# Shaping a nanobody against MreC

How can a binder cover exposed hydrophobic side chains while satisfying the charges and backbone groups beside them? This site on the cell shape-determining protein MreC, from an Actinomycetes bacterium, poses that problem: phenylalanines, valines and a leucine lie among aspartates and an arginine.

The target sequence: MRENQGLTFAPGIPSVAAEVVAASPGNFEDTIAINRGTKDGVSIGMPVVSGEGVIGRISGVARSRSTIRLITDPDSGIGVRFSLTNTFAVAQGRSGSNLMRVDFVAPDTTVKKGELIVTSGLQNAAYPSGLPVGKVASIDRSVANLDQTIYATPLVDLRRIEFVRVLLWTGTGSAG

The starting nanobody: EVQLVESGGGLVQAGGSLRLSCVASGIISSKQTLAWYRQPPGNERDWVATIYGGLTKYADSVKGRFTVSRDNAKNTLYLQMNSLEPEDTATYYCWDKDNKIWGQGTLVTVSS

All structures and outcomes here are computed, so each verdict reflects a predicted interface and no measured affinity. Numbering is sequential along each chain, without an antibody scheme.

Initially, the binder's CDR2 loop lies over target Phe104, its CDR3 meets target Arg101 and Asp147, and its framework rests against target Ala106, Pro107 and Leu146. Each trial alters the running best and is compared with it.

## Trial 1: threonine 33 to tyrosine, threonine 56 to isoleucine

Two binder threonines that only graze the target become larger residues. Thr33 in CDR1 lies by target Asp103 and Phe104, and Thr56 in CDR2 by Phe104. The modelled interface deteriorates, and the starting design stays. The variant has no reliable placement, so crowding by tyrosine is only a guess, and neither change can be singled out.

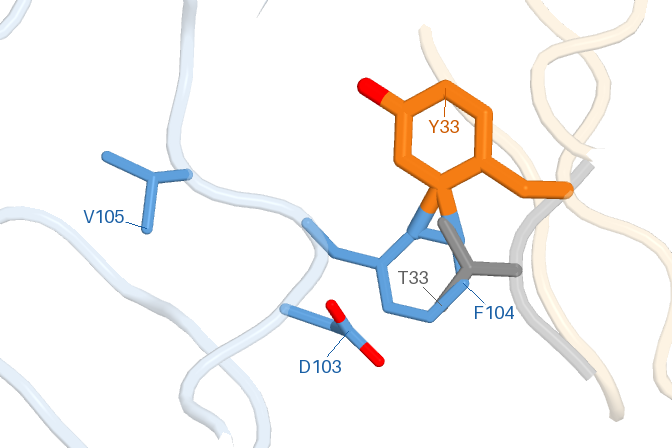
Threonine 33 to tyrosine, with the old side chain gray, the new one orange, and target Asp103, Phe104 and Val105 blue. Only one of the repeated predictions is pictured each time, with dashes for its possible hydrogen bonds; the text counts only contacts that most of the models share.

## Trial 2: lysine 57 to valine

Binder Lys57, in CDR2, hydrogen-bonds to the backbone of target Phe88 and Phe104 and lies against the latter. With valine there, the modelled interface deteriorates, and no convincing pose emerges. A short hydrocarbon side chain cannot replace lysine's reach or amino group, which probably explains the loss. Lysine stays.

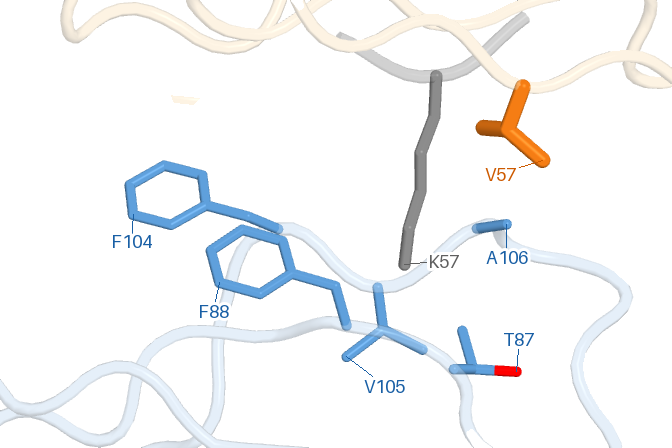
Lysine 57 to valine, near target Phe88, Phe104 and Val105.

## Trial 3: glutamine 32 to lysine, leucine 55 to methionine

Binder Gln32 in CDR1 has no lasting target contact, while Leu55 in CDR2 rests on target Phe104. Replacing both improves the modelled interface, giving a new running best. Lys32 also lacks a steady partner, but Met55 touches target Phe88, Phe104 and Gln123. Flexible, unbranched methionine may fit this aromatic patch better, although the trial does not separate the changes.

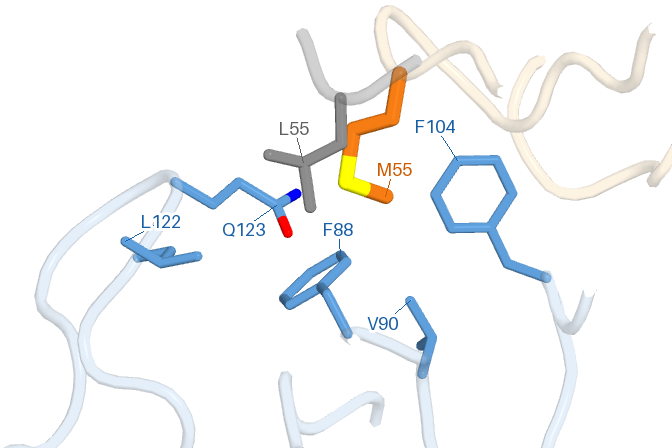
Leucine 55 to methionine, near target Phe88, Phe104 and Gln123.

## Trial 4: tyrosine 52 to tryptophan, lysine 100 to arginine

In CDR2, binder Tyr52 covers target Val90 and Phe104 and hydrogen-bonds to Gln92. Binder Lys100 in CDR3 just brushes target Ser142. The modelled interface deteriorates sharply when both are enlarged, and the pair is dropped. The variant cannot be placed with confidence. Tryptophan's bulk and missing hydroxyl are plausible causes, but arginine may contribute.

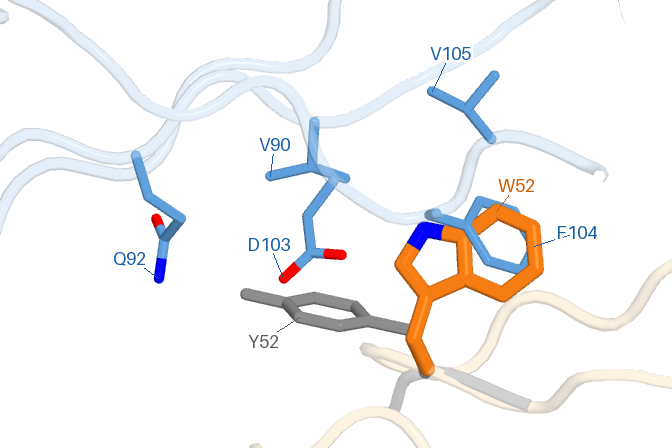
Tyrosine 52 to tryptophan, overlaid on the earlier pose beside target Val90, Gln92 and Phe104.

## Trial 5: threonine 33 to arginine, lysine 57 to valine

Arginine replaces binder Thr33, which skims target Asp103 and Phe104, and valine replaces the lysine bonded to the backbone of target Phe88 and Phe104. A large deterioration of the modelled interface follows, and neither is kept. No dependable pose remains. Valine is already unfavorable alone, and a positive charge near target Asp103 evidently fails to rescue it.

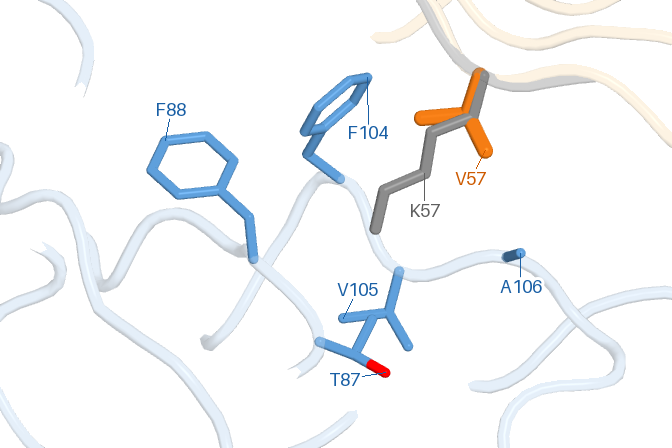
Lysine 57 to valine, overlaid on the earlier pose beside target Phe88 and Phe104.

## Trial 6: methionine 55 to isoleucine, aspartate 98 to arginine

Binder Met55 spans target Phe88, Phe104 and Gln123. Binder Asp98 in CDR3 forms a salt bridge with target Arg101, close to the like charge of target Asp103. The modelled interface deteriorates severely, so both changes are discarded. The pose is uncertain, but reversing the charge plausibly repels target Arg101, and branched isoleucine may fit less well than methionine.

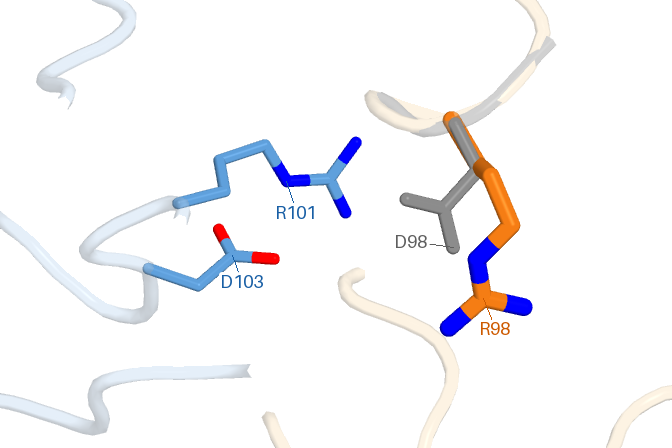
Aspartate 98 to arginine, overlaid on the earlier pose beside target Arg101 and Asp103.

## Trial 7: threonine 33 to valine, tryptophan 95 to tyrosine

Both binder residues make only glancing contacts, Thr33 with target Asp103 and Phe104, and Trp95 in CDR3 with target Asp147. Here the modelled interface deteriorates, leaving the running best in place. Tyr95 presses against target Asp147 and hydrogen-bonds to it, while Val33 grazes target Asp103. These contacts do not explain the decline.

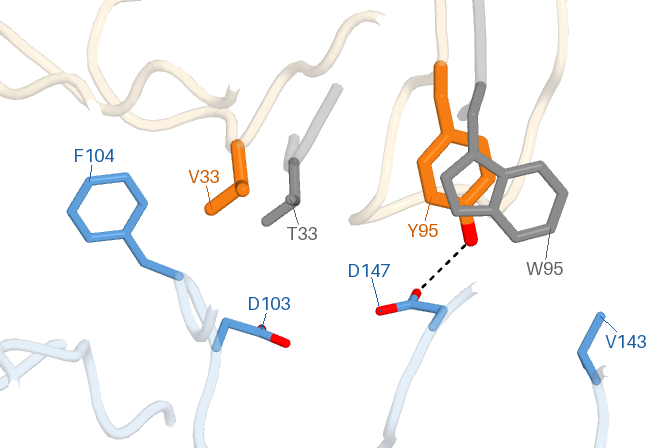
Tryptophan 95 to tyrosine and threonine 33 to valine, with target Asp103, Phe104 and Asp147.

## Trial 8: lysine 31 to leucine, threonine 33 to glycine, methionine 55 to leucine

In CDR1, binder Lys31 scarcely reaches target Asp75 and Gln92, and Thr33 skims target Asp103 and Phe104. Binder Met55 lies on target Phe88, Phe104 and Gln123. With all three replaced, the modelled interface deteriorates greatly, and none carries forward. No trustworthy pose is found. Glycine may loosen the loop, and leucine may surrender methionine's wider contact.

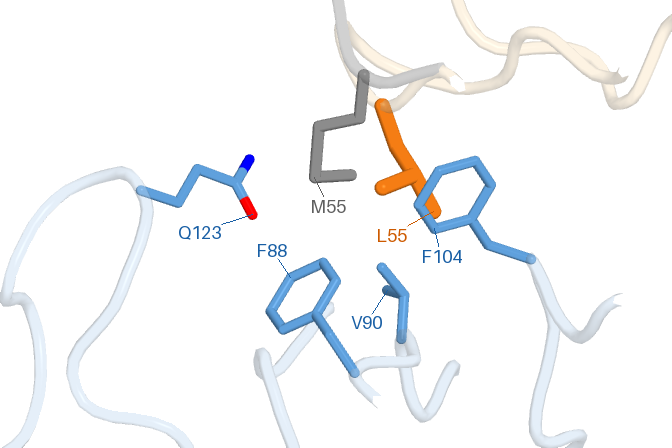
Methionine 55 to leucine, overlaid on the earlier pose beside target Phe88, Phe104 and Gln123.

## Trial 9: lysine 97 to arginine

Binder Lys97 in CDR3 makes a salt bridge with target Asp147 and a hydrogen bond to the Gln148 backbone. With arginine, the modelled interface deteriorates, so lysine remains. Arg97 keeps the backbone bond and gains a salt bridge to target Asp103 and a hydrogen bond to Thr149. However, it merely leans on target Asp147 and approaches the target's positive Arg101. That repulsion may outweigh the added contacts.

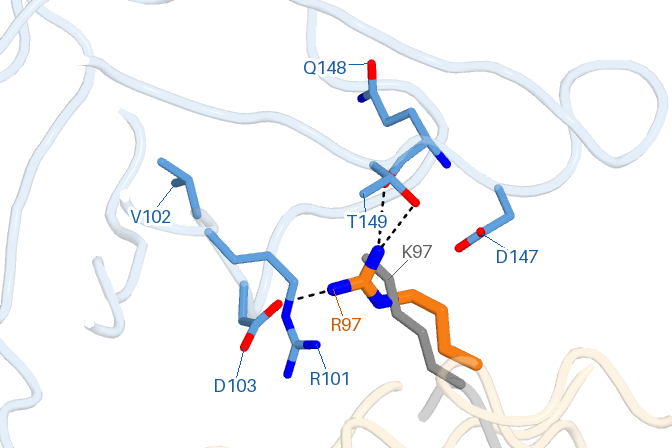
Lysine 97 to arginine, among target Arg101, Asp103, Asp147, Gln148 and Thr149.

## Trial 10: methionine 55 to glycine, aspartate 98 to tyrosine

Glycine replaces the binder methionine lying on target Phe88, Phe104 and Gln123, and tyrosine replaces the aspartate paired with target Arg101. The modelled interface deteriorates steeply, and the variant is set aside. Its placement is unresolved, but the likely costs are lost hydrophobic cover and a lost salt bridge, in unknown proportions.

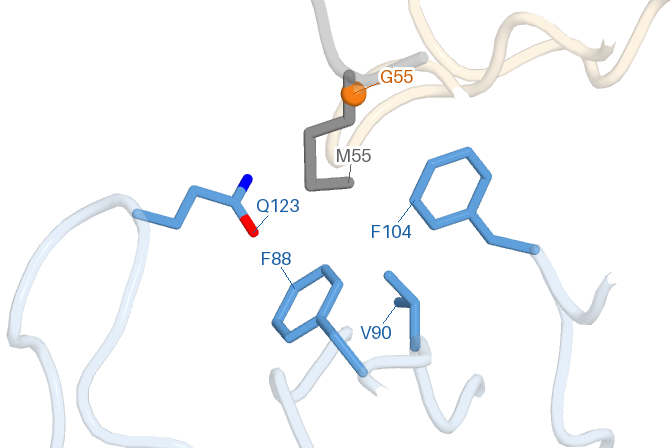
Methionine 55 to glycine, overlaid on the earlier pose beside target Phe88, Phe104 and Gln123.

## Trial 11: tyrosine 52 to glycine

Binder Tyr52, which contacts target Val90 and Phe104 and hydrogen-bonds to Gln92, now changes alone. Glycine makes the modelled interface deteriorate drastically, and tyrosine is retained. The lack of any credible pose suggests that this side chain helps seat CDR2 on the hydrophobic patch, though extra backbone flexibility could also matter.

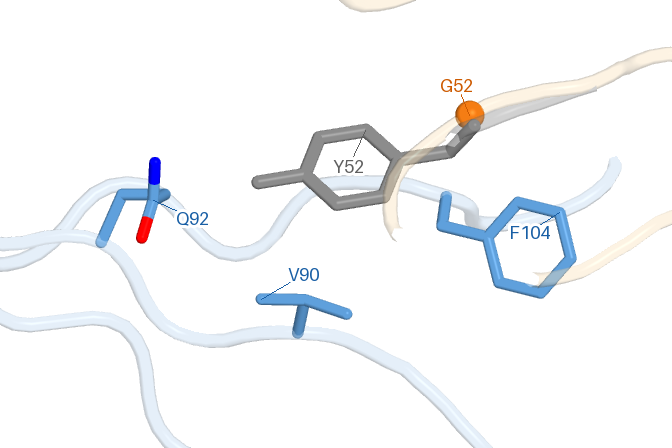
Tyrosine 52 to glycine, overlaid on the earlier pose beside target Val90, Gln92 and Phe104.

## Trial 12: isoleucine 28 to threonine, lysine 31 to leucine, threonine 33 to glutamine

All three changes fall in the binder's CDR1. Ile28 has no steady partner, Lys31 brushes target Asp75 and Gln92, and Thr33 brushes target Asp103 and Phe104. The modelled interface improves greatly, and all three join the running best.

Thr28 and Leu31 make no persistent contact, but Gln33 hydrogen-bonds to the backbone of target Phe104, and binder Tyr52 now also rests on target Asp103. Glutamine's amide probably reaches a backbone group that threonine cannot, though the other changes may share the credit.

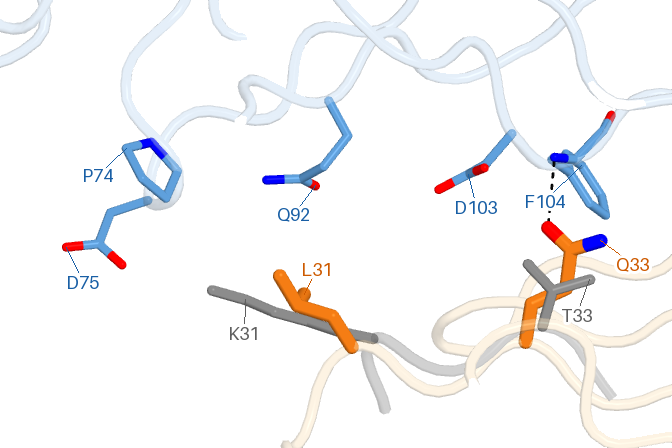
Threonine 33 to glutamine and lysine 31 to leucine, with target Asp75, Gln92, Asp103 and Phe104.

## Trial 13: tyrosine 52 to aspartate

Aspartate takes the place of the binder ring that covers target Val90, Asp103 and Phe104. The modelled interface deteriorates heavily, and the change is dropped. There is no reliable pose to inspect, but a short acid would be expected to cover the hydrophobic residues poorly and repel target Asp103.

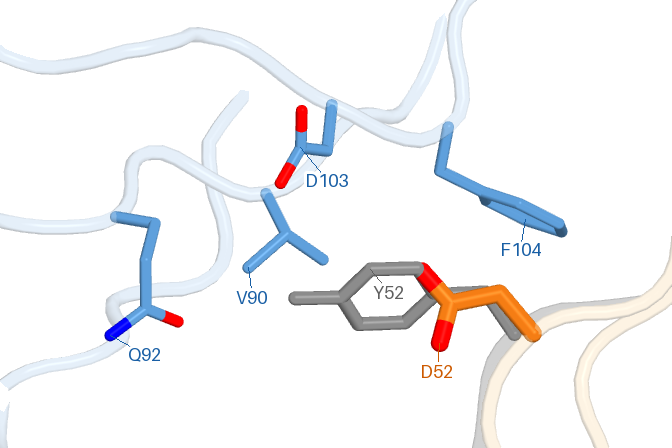
Tyrosine 52 to aspartate, near target Val90, Asp103 and Phe104.

## Trial 14: tyrosine 52 to arginine, methionine 55 to leucine, lysine 97 to arginine

Binder Tyr52 sits on target Val90, Asp103 and Phe104, and binder Met55 now on target Phe88 and Phe104. Binder Lys97 engages target Asp147 and the Gln148 backbone. Together, the changes bring a large deterioration in the modelled interface and are rejected.

Arg52 and Leu55 keep their predecessors' neighbors, and Arg52 adds a hydrogen bond to target Gln92 and a salt bridge to Asp103. Arg97 pairs with target Asp103 and Asp147 but again nears Arg101. Repulsion may contribute, yet the contacts do not explain so large a loss.

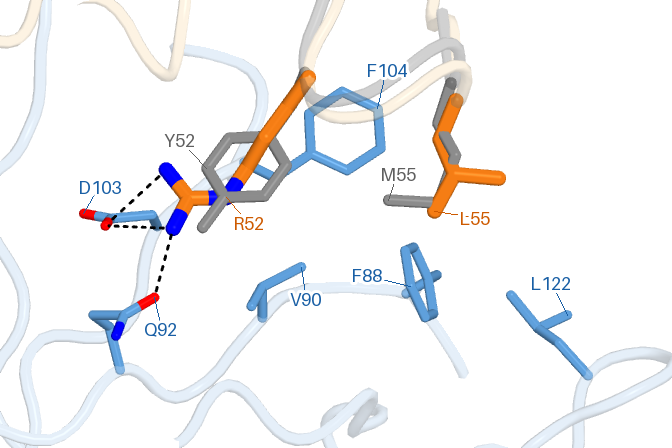
Tyrosine 52 to arginine and methionine 55 to leucine, with target Phe88, Val90, Gln92, Asp103 and Phe104.

## Trial 15: glutamine 33 to isoleucine

Binder Gln33 hydrogen-bonds to the backbone of target Phe104. When it becomes isoleucine, the modelled interface deteriorates sharply, so glutamine stays. Ile33 lies against target Asp103, the backbone bond disappears, and binder Tyr52 loses its contact with that aspartate. This single change supports the inference that glutamine's amide matters to the earlier CDR1 gain.

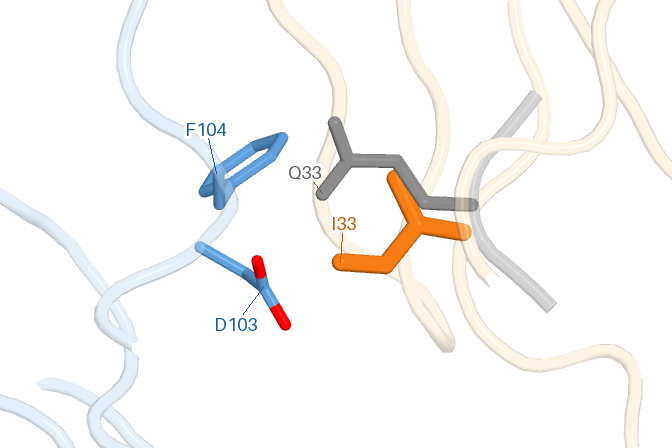
Glutamine 33 to isoleucine, beside target Asp103 and Phe104.

## Trial 16: aspartate 98 to glutamate

Binder Asp98 pairs with target Arg101 while sitting near the target's negative Asp103. Lengthening it by one carbon improves the modelled interface, and glutamate is kept. Glu98 preserves the salt bridge without the close like charge, and binder Tyr52 gains a hydrogen bond to target Asp103. The extra reach probably relieves repulsion while preserving attraction.

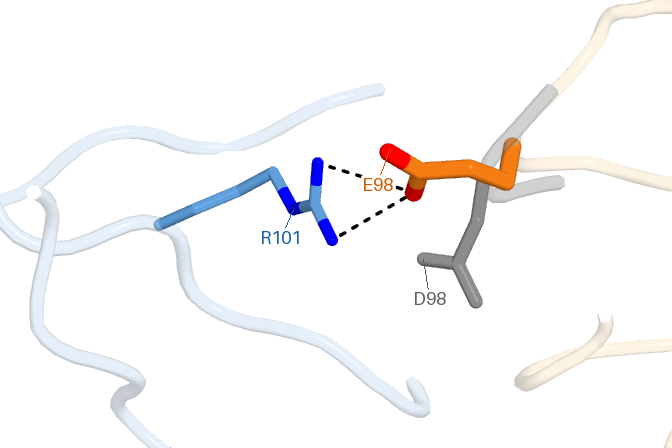
Aspartate 98 to glutamate, beside target Arg101.

## What this target wants from a binder

The best design overall comes from trial 16: EVQLVESGGGLVQAGGSLRLSCVASGITSSLKQLAWYRQPPGNERDWVATIYGGMTKYADSVKGRFTVSRDNAKNTLYLQMNSLEPEDTATYYCWDKENKIWGQGTLVTVSS

It carries Thr28, Leu31, Lys32, Gln33, Met55 and Glu98. Its modelled interface is confidently predicted and greatly improved over the start.

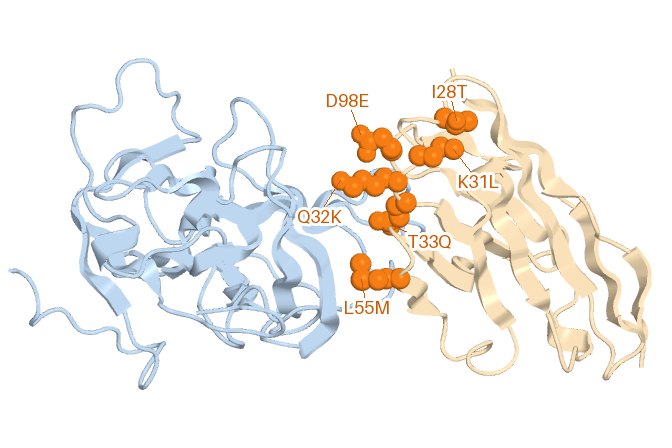
The final complex, with the target pale blue, the binder pale orange and side chains that differ from the start as orange spheres.

The predictions favor surrounding target Phe104 with both hydrophobic and polar partners. Binder Tyr52 and Met55, joined by Thr50, cover the patch it forms with Phe88 and Val90, while the long, polar Gln33 and Lys57 of the binder bond to its backbone. In CDR3, they favor lysine at 97 for target Asp147 and glutamate at 98 for target Arg101. The binder's framework sets Tyr37, Arg45 and Trp102 around target Leu146, and Trp47 along target Ala106 to Asp108, though no trial tests these contacts.

The predictions disfavor branched hydrocarbons at binder positions 33 and 57, every tested replacement of Tyr52, and arginine at 97. Less directly, they argue against shrinking Met55 or removing the acid at 98. Extra contacts alone are a poor guide here, especially when they bring like charges together.